The target is a bacterial JAB domain-containing protein, and the sequence used here may be just one of its domains. The site spans strands, helices and loops, where acidic side chains mix with hydrophobic ones.

Target sequence: MKAIFRINRALLDEIHSDLNRRHPFAVERVGFIACGAAALPDGYLLLAQSYHPVADEHYEEDLLVGAMMGSNAIRKSLQLAYQEPVSMFHVHRHEHRGKPHFSRVDVQESARFVPDFWKVRPNKPHGAIVLSHDSMSGAWWNPESKKAQSFAEMAVIGRPTFTYREEAWTLADRVSLAPTAMM

The starting binder is a nanobody (VHH): QVQLQESGGGLVQAGGSLRLSCAASGNTSGLYMMGWYRQAPGKERELVASINTYGRTKYADSVKGRFTISRDNAKNTVYLQMNSLKPEDTAVYYCAANVRPPGSSGYRWRNPEVYWGQGTQVTVSS

Backbone model:
Amino acid sequence: MKAIFRINRALLDEIHSDLNRRHPFAVERVGFIACGAAALPDGYLLLAQSYHPVADEHYEEDLLVGAMMGSNAIRKSLQLAYQEPVSMFHVHRHEHRGKPHFSRVDVQESARFVPDFWKVRPNKPHGAIVLSHDSMSGAWWNPESKKAQSFAEMAVIGRPTFTYREEAWTLADRVSLAPTAMM
Amino acid sequence: QVQLQESGGGLVQAGGSLRLSCAASGNTSGLYMMGWYRQAPGKERELVASINTYGRTKYADSVKGRFTISRDNAKNTVYLQMNSLKPEDTAVYYCAANVRPPGSSGYRWRNPEVYWGQGTQVTVSS
């Protein structure tokens, strides 16, 4: 099973503009990309259709546990998936240039959202996209196997069109910790 | 290591006010959230209020409109102004503070290092 991701330049610029806005409380922004999913002989073509930012008031922090997205943000994104036959992708940005990589935290966050989206759209691939300033990486969860894989190809459609290819991997193969205090 | 020292607890009649203070000392660089928890006899410890280093606050529903948390970052001190006190507010109040794990991002952090004060008794008589 393979998946190909497509996004037009204008939509990607909208996402960057939202994710780049300064935070009043130093909270990094996230959002959701709604995609149409077309079946291919050996997988899926995912076409980004719209971007849905998470409002600042839907972010929560707990002194003992950590940061979390509030139930209202999750409910709003589930409502979108209930109303439209879409695959849902969580998106955030790492603040660097060059190819971004999924961290262990990124994997954990994605694993929290995907089961909820399957309750509403059980036969759609869902997942996560990580941006950098000039590149991207993504993971999609296969609705049959329930396992995450990299995209075979990601493309930004525009003038010019940019294409990103990855070696195949699963999230079990790509776990990273970035504990600078342990160094 | 961070040490937290509470002050301002005591006995007060219902409808009265108290102000709690908690000063942090030691290696205070990197403190992110500070706040107050309380524990009444036979009950679980519960959040009362918290505030992050940028001033974003959170309150338990039972204290909203009556309690106000504030923070002086220069003094590494957090305050809890408690107004319209009720007998149900009687508890030991604990100051807490955390440091986010290294490499964390704003909304994407888990399992912080947490420091606790020794607690201060607040008793509200009817």

Numbering runs sequentially along each chain rather than following an antibody scheme, and all edits are to the binder. Every structure here is a model, and every effect on binding is predicted from those models, not measured.

## Round 1: S50V and N52Y

In CDR2, Ser50 grazes the target's Leu63, and Asn52 hydrogen-bonds to its Glu61. Editing both is predicted to be very harmful. The variant has no reliable pose, perhaps because a tyrosine ring cannot fit where the small amide reaches Glu61, though Val50 could share the blame.

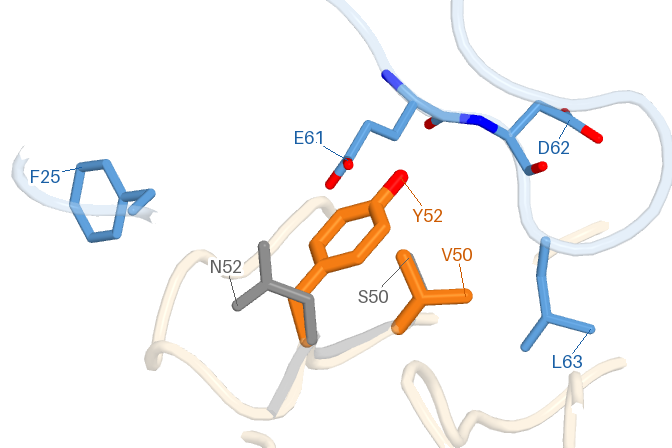
S50V and N52Y overlaid on the earlier pose near target Phe25, Glu61 and Leu63, with old side chains gray, new ones orange and target residues blue. Only one of the repeated predictions is pictured each time, with dashes for its possible hydrogen bonds; only those that persist from model to model count as bonds in the text.

## Round 2: W109V and R110N

In CDR3, Trp109 rests against the target's Glu61, Gly66 and Ala67, pairing backbones with Ala67. Binder Arg110 also bonds to that backbone, but sits near the like-charged target Arg112. The pair of edits is predicted to impair binding, and the complex cannot be modelled with confidence. Valine may cover too little of the strand, or the arginine may be missed.

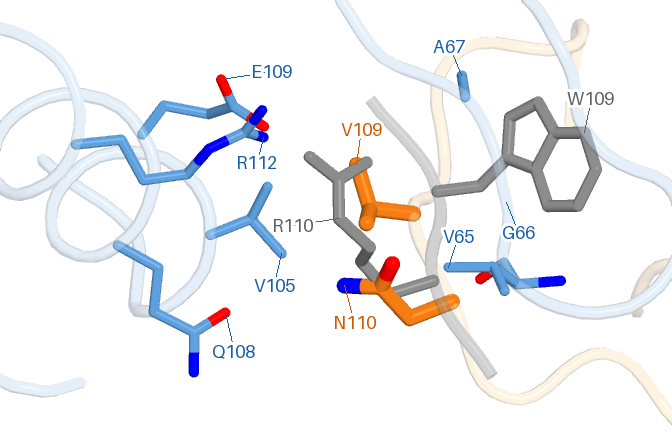
W109V and R110N overlaid on the earlier pose near target Gly66, Ala67 and Arg112.

## Round 3: N52W and R110Q

These edits again replace Asn52, a partner of target Glu61, and Arg110, a partner of the target's Ala67 backbone. The change is predicted to be severely damaging, with no dependable pose. Two aromatics at binder position 52 have now fared badly, suggesting limited room, although neither was tested alone.

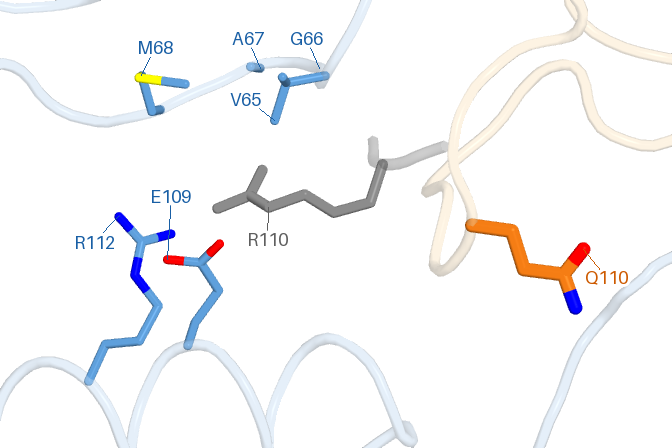
R110Q overlaid on the earlier pose near target Ala67, Glu109 and Arg112.

## Round 4: G55I and A96W

Gly55 in CDR2 just brushes the target's Phe25, while Ala96 in CDR3 sits against its Leu63. Enlarging both is predicted to impair binding badly. No convincing pose emerges. Tryptophan may fill the space Leu63 needs, and isoleucine may strain a turn that relies on glycine.

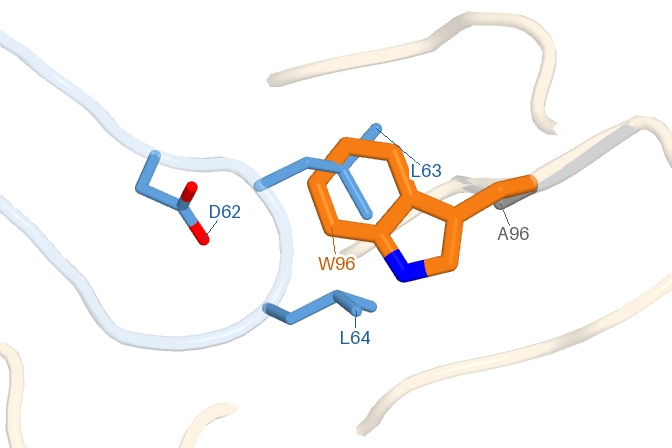
A96W overlaid on the earlier pose near target Asp62, Leu63 and Leu64.

## Round 5: V114G

Val114, late in CDR3, leans on the target's Leu64. Removing its side chain is predicted to be highly damaging, and the binder's placement becomes uncertain. Glycine probably both uncovers the leucine and loosens the loop. The starting nanobody is still the best design so far.

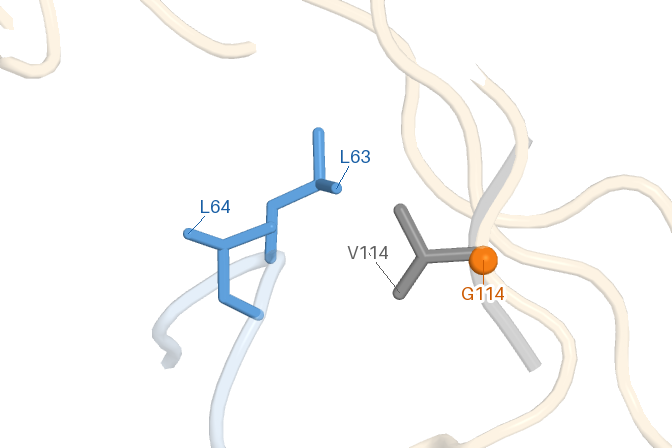
V114G overlaid on the earlier pose near target Leu63 and Leu64.

## Round 6: R108Y and W109Y

Binder Arg108 touches the target's His92 and Val105 and forms a salt bridge with its Asp106. Binder Trp109 covers target Glu61, Gly66 and Ala67. The double edit is predicted to improve binding, and both tyrosines are carried forward.

Tyr108 settles among the target's Val30, Met68, Met69, His90 and Glu109, hydrogen-bonding to His90. Binder Tyr109 keeps the backbone pairing with Ala67. Burying a ring in that partly hydrophobic pocket plausibly outweighs the lost salt bridge, but the two edits cannot be credited separately.

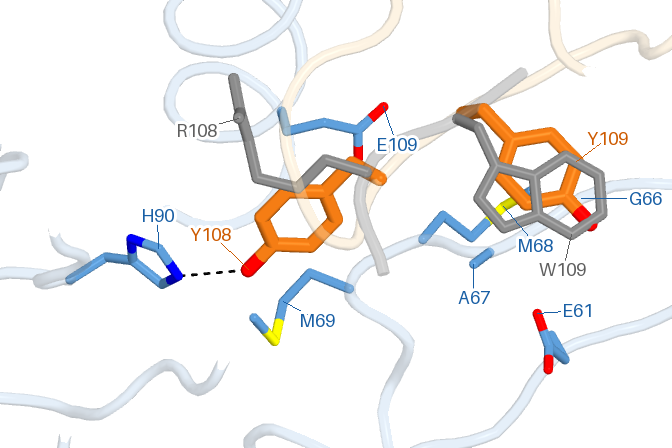
R108Y and W109Y near target Ala67, Met68, Met69 and His90.

## Round 7: M33V and Y107F

Met33 in CDR1 contacts the target's Glu61, Asp62 and Leu63. Tyr107 in CDR3 lies against target Tyr59 and Ala67 and bonds to the Glu60 backbone. Together the edits are predicted to be advantageous, giving a new best design so far.

Val33 retains Glu61 and Leu63. Phe107 adds target Ala26 and Met68, and its backbone bonds to target Glu28. Meanwhile, binder Tyr109 gains a hydrogen bond to Glu61 as binder Tyr32 loses one. Without its hydroxyl, the ring at 107 may nestle better among nonpolar neighbors, though Val33 could also contribute.

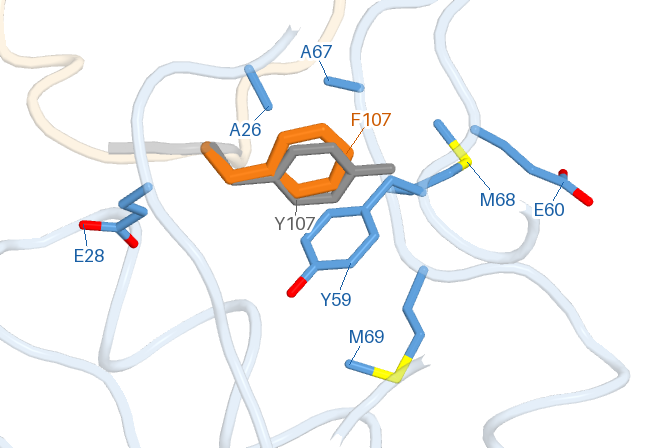
Y107F near target Ala26, Glu28, Tyr59, Ala67 and Met68.

## Round 8: Y32N

Tyr32 in CDR1 now only skims the target's Ala26, Val27 and Glu61. Asparagine here is predicted to be helpful, and the edit stays. Asn32 hydrogen-bonds to Glu61, and binder Tyr109 comes to rest against that glutamate too. The gain may come from the new bond or simply from clearing away an underused ring.

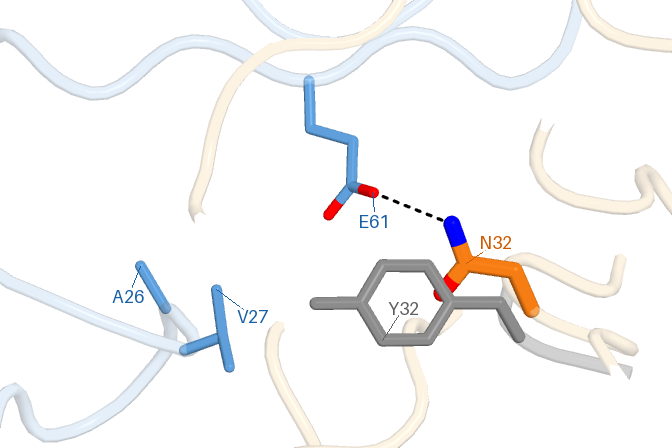
Y32N near target Ala26, Val27 and Glu61.

## Round 9: R56T

Arg56 in CDR2 lies along the target's Phe25 and bonds to its Tyr59 backbone. The edit is predicted to be harmful. Thr56 keeps Phe25 but bonds to the target's Pro24 backbone instead, and binder Phe107 loses its hold on target Glu28. Arginine's reach, and perhaps its charge, seems to suit this acidic surface better.

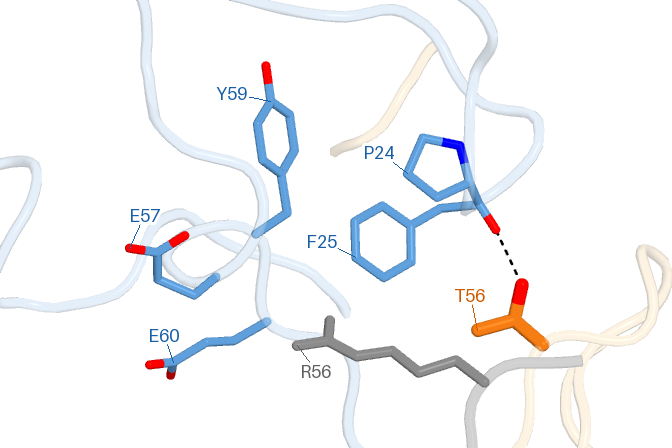
R56T near target Pro24, Phe25 and Tyr59.

## Round 10: Y54M and N98A

Tyr54 in CDR2 spreads across the target's Phe25, Ala26 and Val27. Asn98 in CDR3 touches target Leu63 and bonds to its backbone. Replacing the two is predicted to impair binding. Met54 reaches only Phe25, and Ala98 touches Leu63 without the hydrogen bond. Either loss could account for the result.

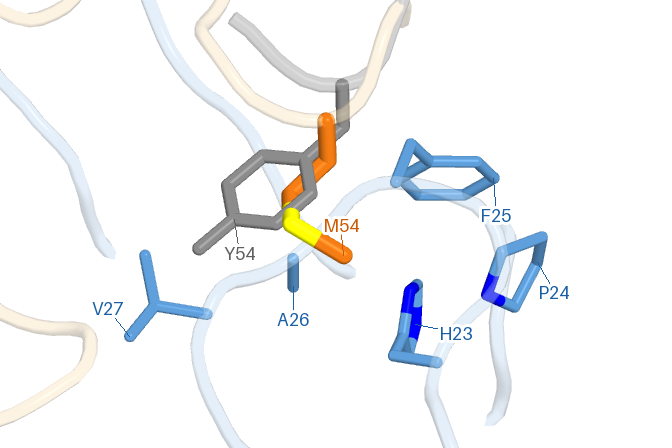
Y54M near target Phe25, Ala26 and Val27.

## Round 11: Y54M, N98A and S105N

The same two edits, at the residues facing target Phe25 and Leu63, are joined by one at CDR3's Ser105, which has no stable target contact. This trio is predicted to be very damaging relative to the best design so far. Met54 and Ala98 lose the same contacts as before, while Asn105 gains a hydrogen bond to target Asp106. The contacts do not explain the steeper drop.

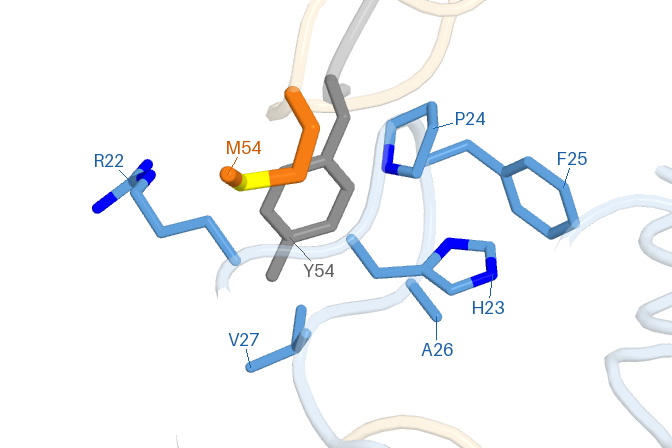
Y54M near target His23, Pro24, Phe25, Ala26 and Val27.

## Round 12: Y54M, N98A and S104T

This time the edits facing target Phe25 and Leu63 come with one at CDR3's Ser104, which lightly touches target Val105. The combination is predicted to be strongly harmful and yields no trustworthy pose. Thr104 seems to add a cost in this already weakened background, for unclear reasons. The round 8 variant remains the best design so far.

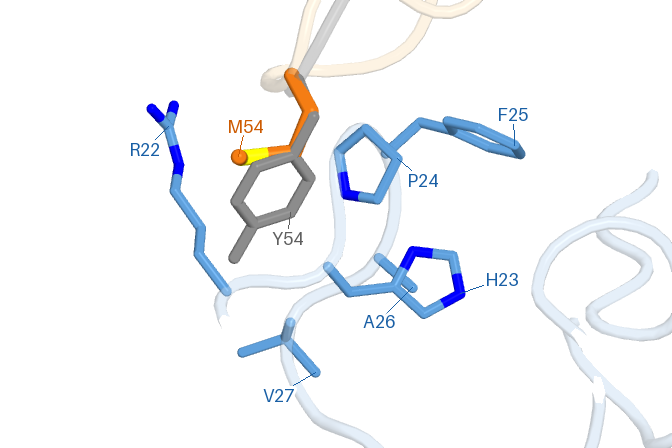
Y54M overlaid on the earlier pose near target Phe25, Ala26 and Val27.

## Round 13: P112L

Pro112 in CDR3 fits against the target's Leu64, Val65 and Gly66. Leucine is predicted to impair binding sharply, leaving the pose unresolved. Both residues are nonpolar, so shape is the likely issue: proline may hold the loop so that neighboring binder Asn111 can pair backbones with Val65.

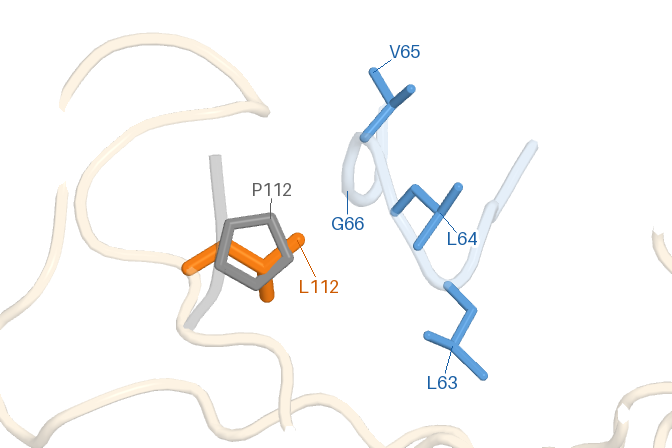
P112L overlaid on the earlier pose near target Leu64, Val65 and Gly66.

## Round 14: R56W, G106L and Y109W

Binder Arg56 contacts target Phe25 and the Tyr59 backbone, and binder Gly106 sits at the fringe of target Val27 and Glu28. Binder Tyr109 bonds to target Glu61 and the Ala67 backbone. Enlarging all three is predicted to be very harmful, and no credible pose is found. The starting design accommodates Trp109, so losing the arginine or crowding the glycine site is the likelier cause.

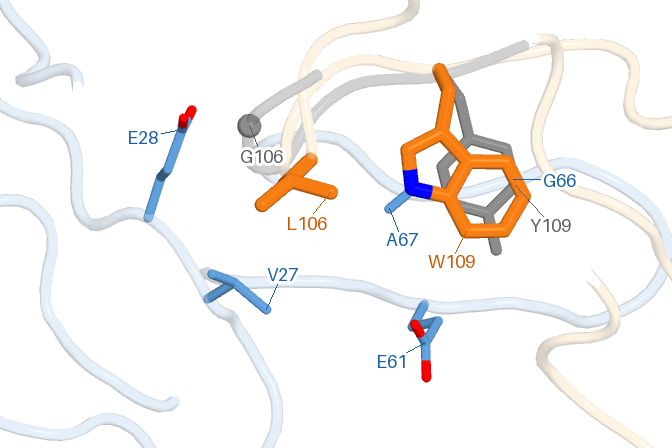
Y109W and G106L near target Val27, Glu28, Glu61 and Ala67.

## Round 15: Y108M

Binder Tyr108 is surrounded by the target's Val30, Met68, Met69, His90, Glu109 and Phe113, and it hydrogen-bonds to His90. Methionine is predicted to be damaging. It keeps both target methionines and Glu109 and adds Ala67, but loses Val30, Phe113 and His90. Hydrophobicity alone seems insufficient in a pocket that can use both a ring and a hydroxyl.

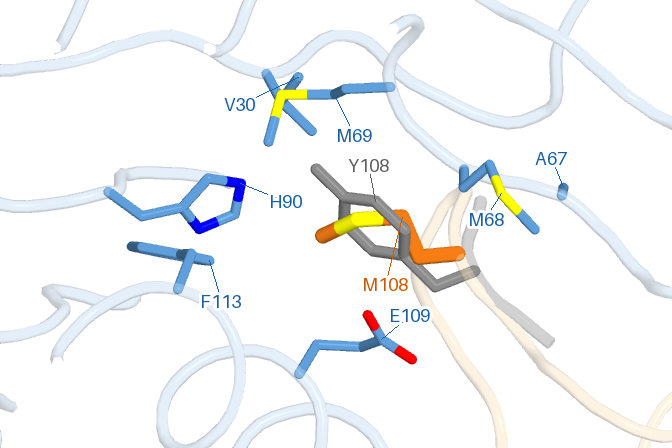
Y108M near target Val30, Met68, Met69, His90 and Phe113.

## Round 16: N32L, S104T and S105N

Binder Asn32 bonds to target Glu61, binder Ser104 grazes target Val105, and binder Ser105 has no lasting partner. The three edits together are predicted to improve binding and are kept.

Thr104 now sits against Val105, Leu32 makes only glancing contact with Glu61, and Asn105 has no steady contact. Elsewhere, binder Tyr54 extends to target Pro24, and binder Arg56 gains a bond to the target's Asp56 backbone. These small adjustments may add up, but no single edit can take the credit. The Asn32 hydrogen bond appears dispensable here, and the poor showing of S104T and S105N in rounds 11 and 12 seems to depend on context.

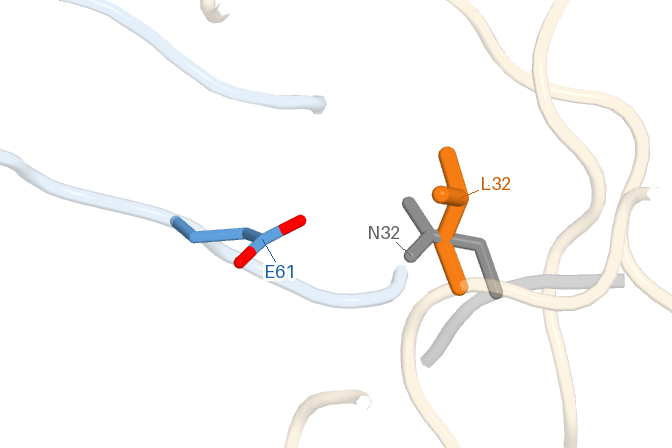
N32L beside target Glu61.

## What the target wants

The round 16 variant is the best overall. It carries Y32L, M33V, S104T, S105N, Y107F, R108Y and W109Y, has a confidently modelled interface, and is predicted to bind far better than the start.

Final sequence: QVQLQESGGGLVQAGGSLRLSCAASGNTSGLLVMGWYRQAPGKERELVASINTYGRTKYADSVKGRFTISRDNAKNTVYLQMNSLKPEDTAVYYCAANVRPPGTNGFYYRNPEVYWGQGTQVTVSS

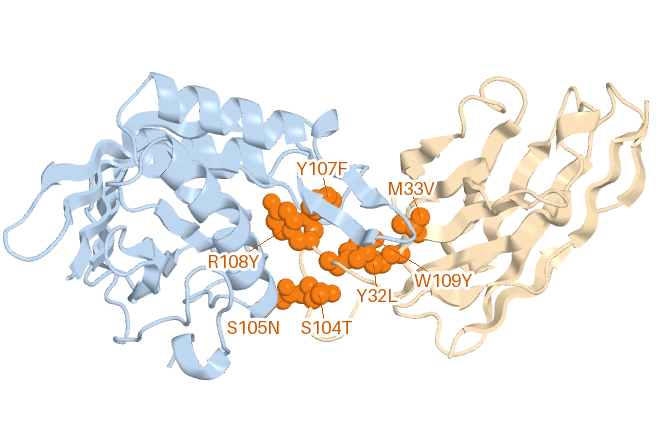
The final complex, with the target pale blue, the binder pale orange and side chains that differ from the start as orange spheres.

The predictions favor an aromatic run in CDR3: Phe107 by the target's Tyr59 and Ala67, Tyr108 in the pocket formed by target Met68, Met69 and His90, and Tyr109 bonding to target Glu61. Binder residues 109 and 111 pair backbones with target Ala67 and Val65.

The target's Leu63 and Leu64 are best served by a close-fitting cover. Binder Val33, Ala96, Asn98, Pro112 and Val114 supply it, along with framework Tyr37 and Trp116. The proline and Val114 have the clearest support, since replacing either alone is predicted to be very harmful.

In CDR2, the models favor compact Asn52 at target Glu61, a ring at 54 over target Phe25, and the long Arg56 reaching the target's backbone. Binder Lys58, never edited, forms a salt bridge with target Asp62. In CDR1, position 32 does better with something smaller than tyrosine.

The predictions argue against shortening Arg56, removing the ring at 108, or loosening the end of CDR3. Added bulk at binder positions 52, 55, 96 and 106 also looks risky, as does replacing Arg110, though that evidence comes only from combined edits.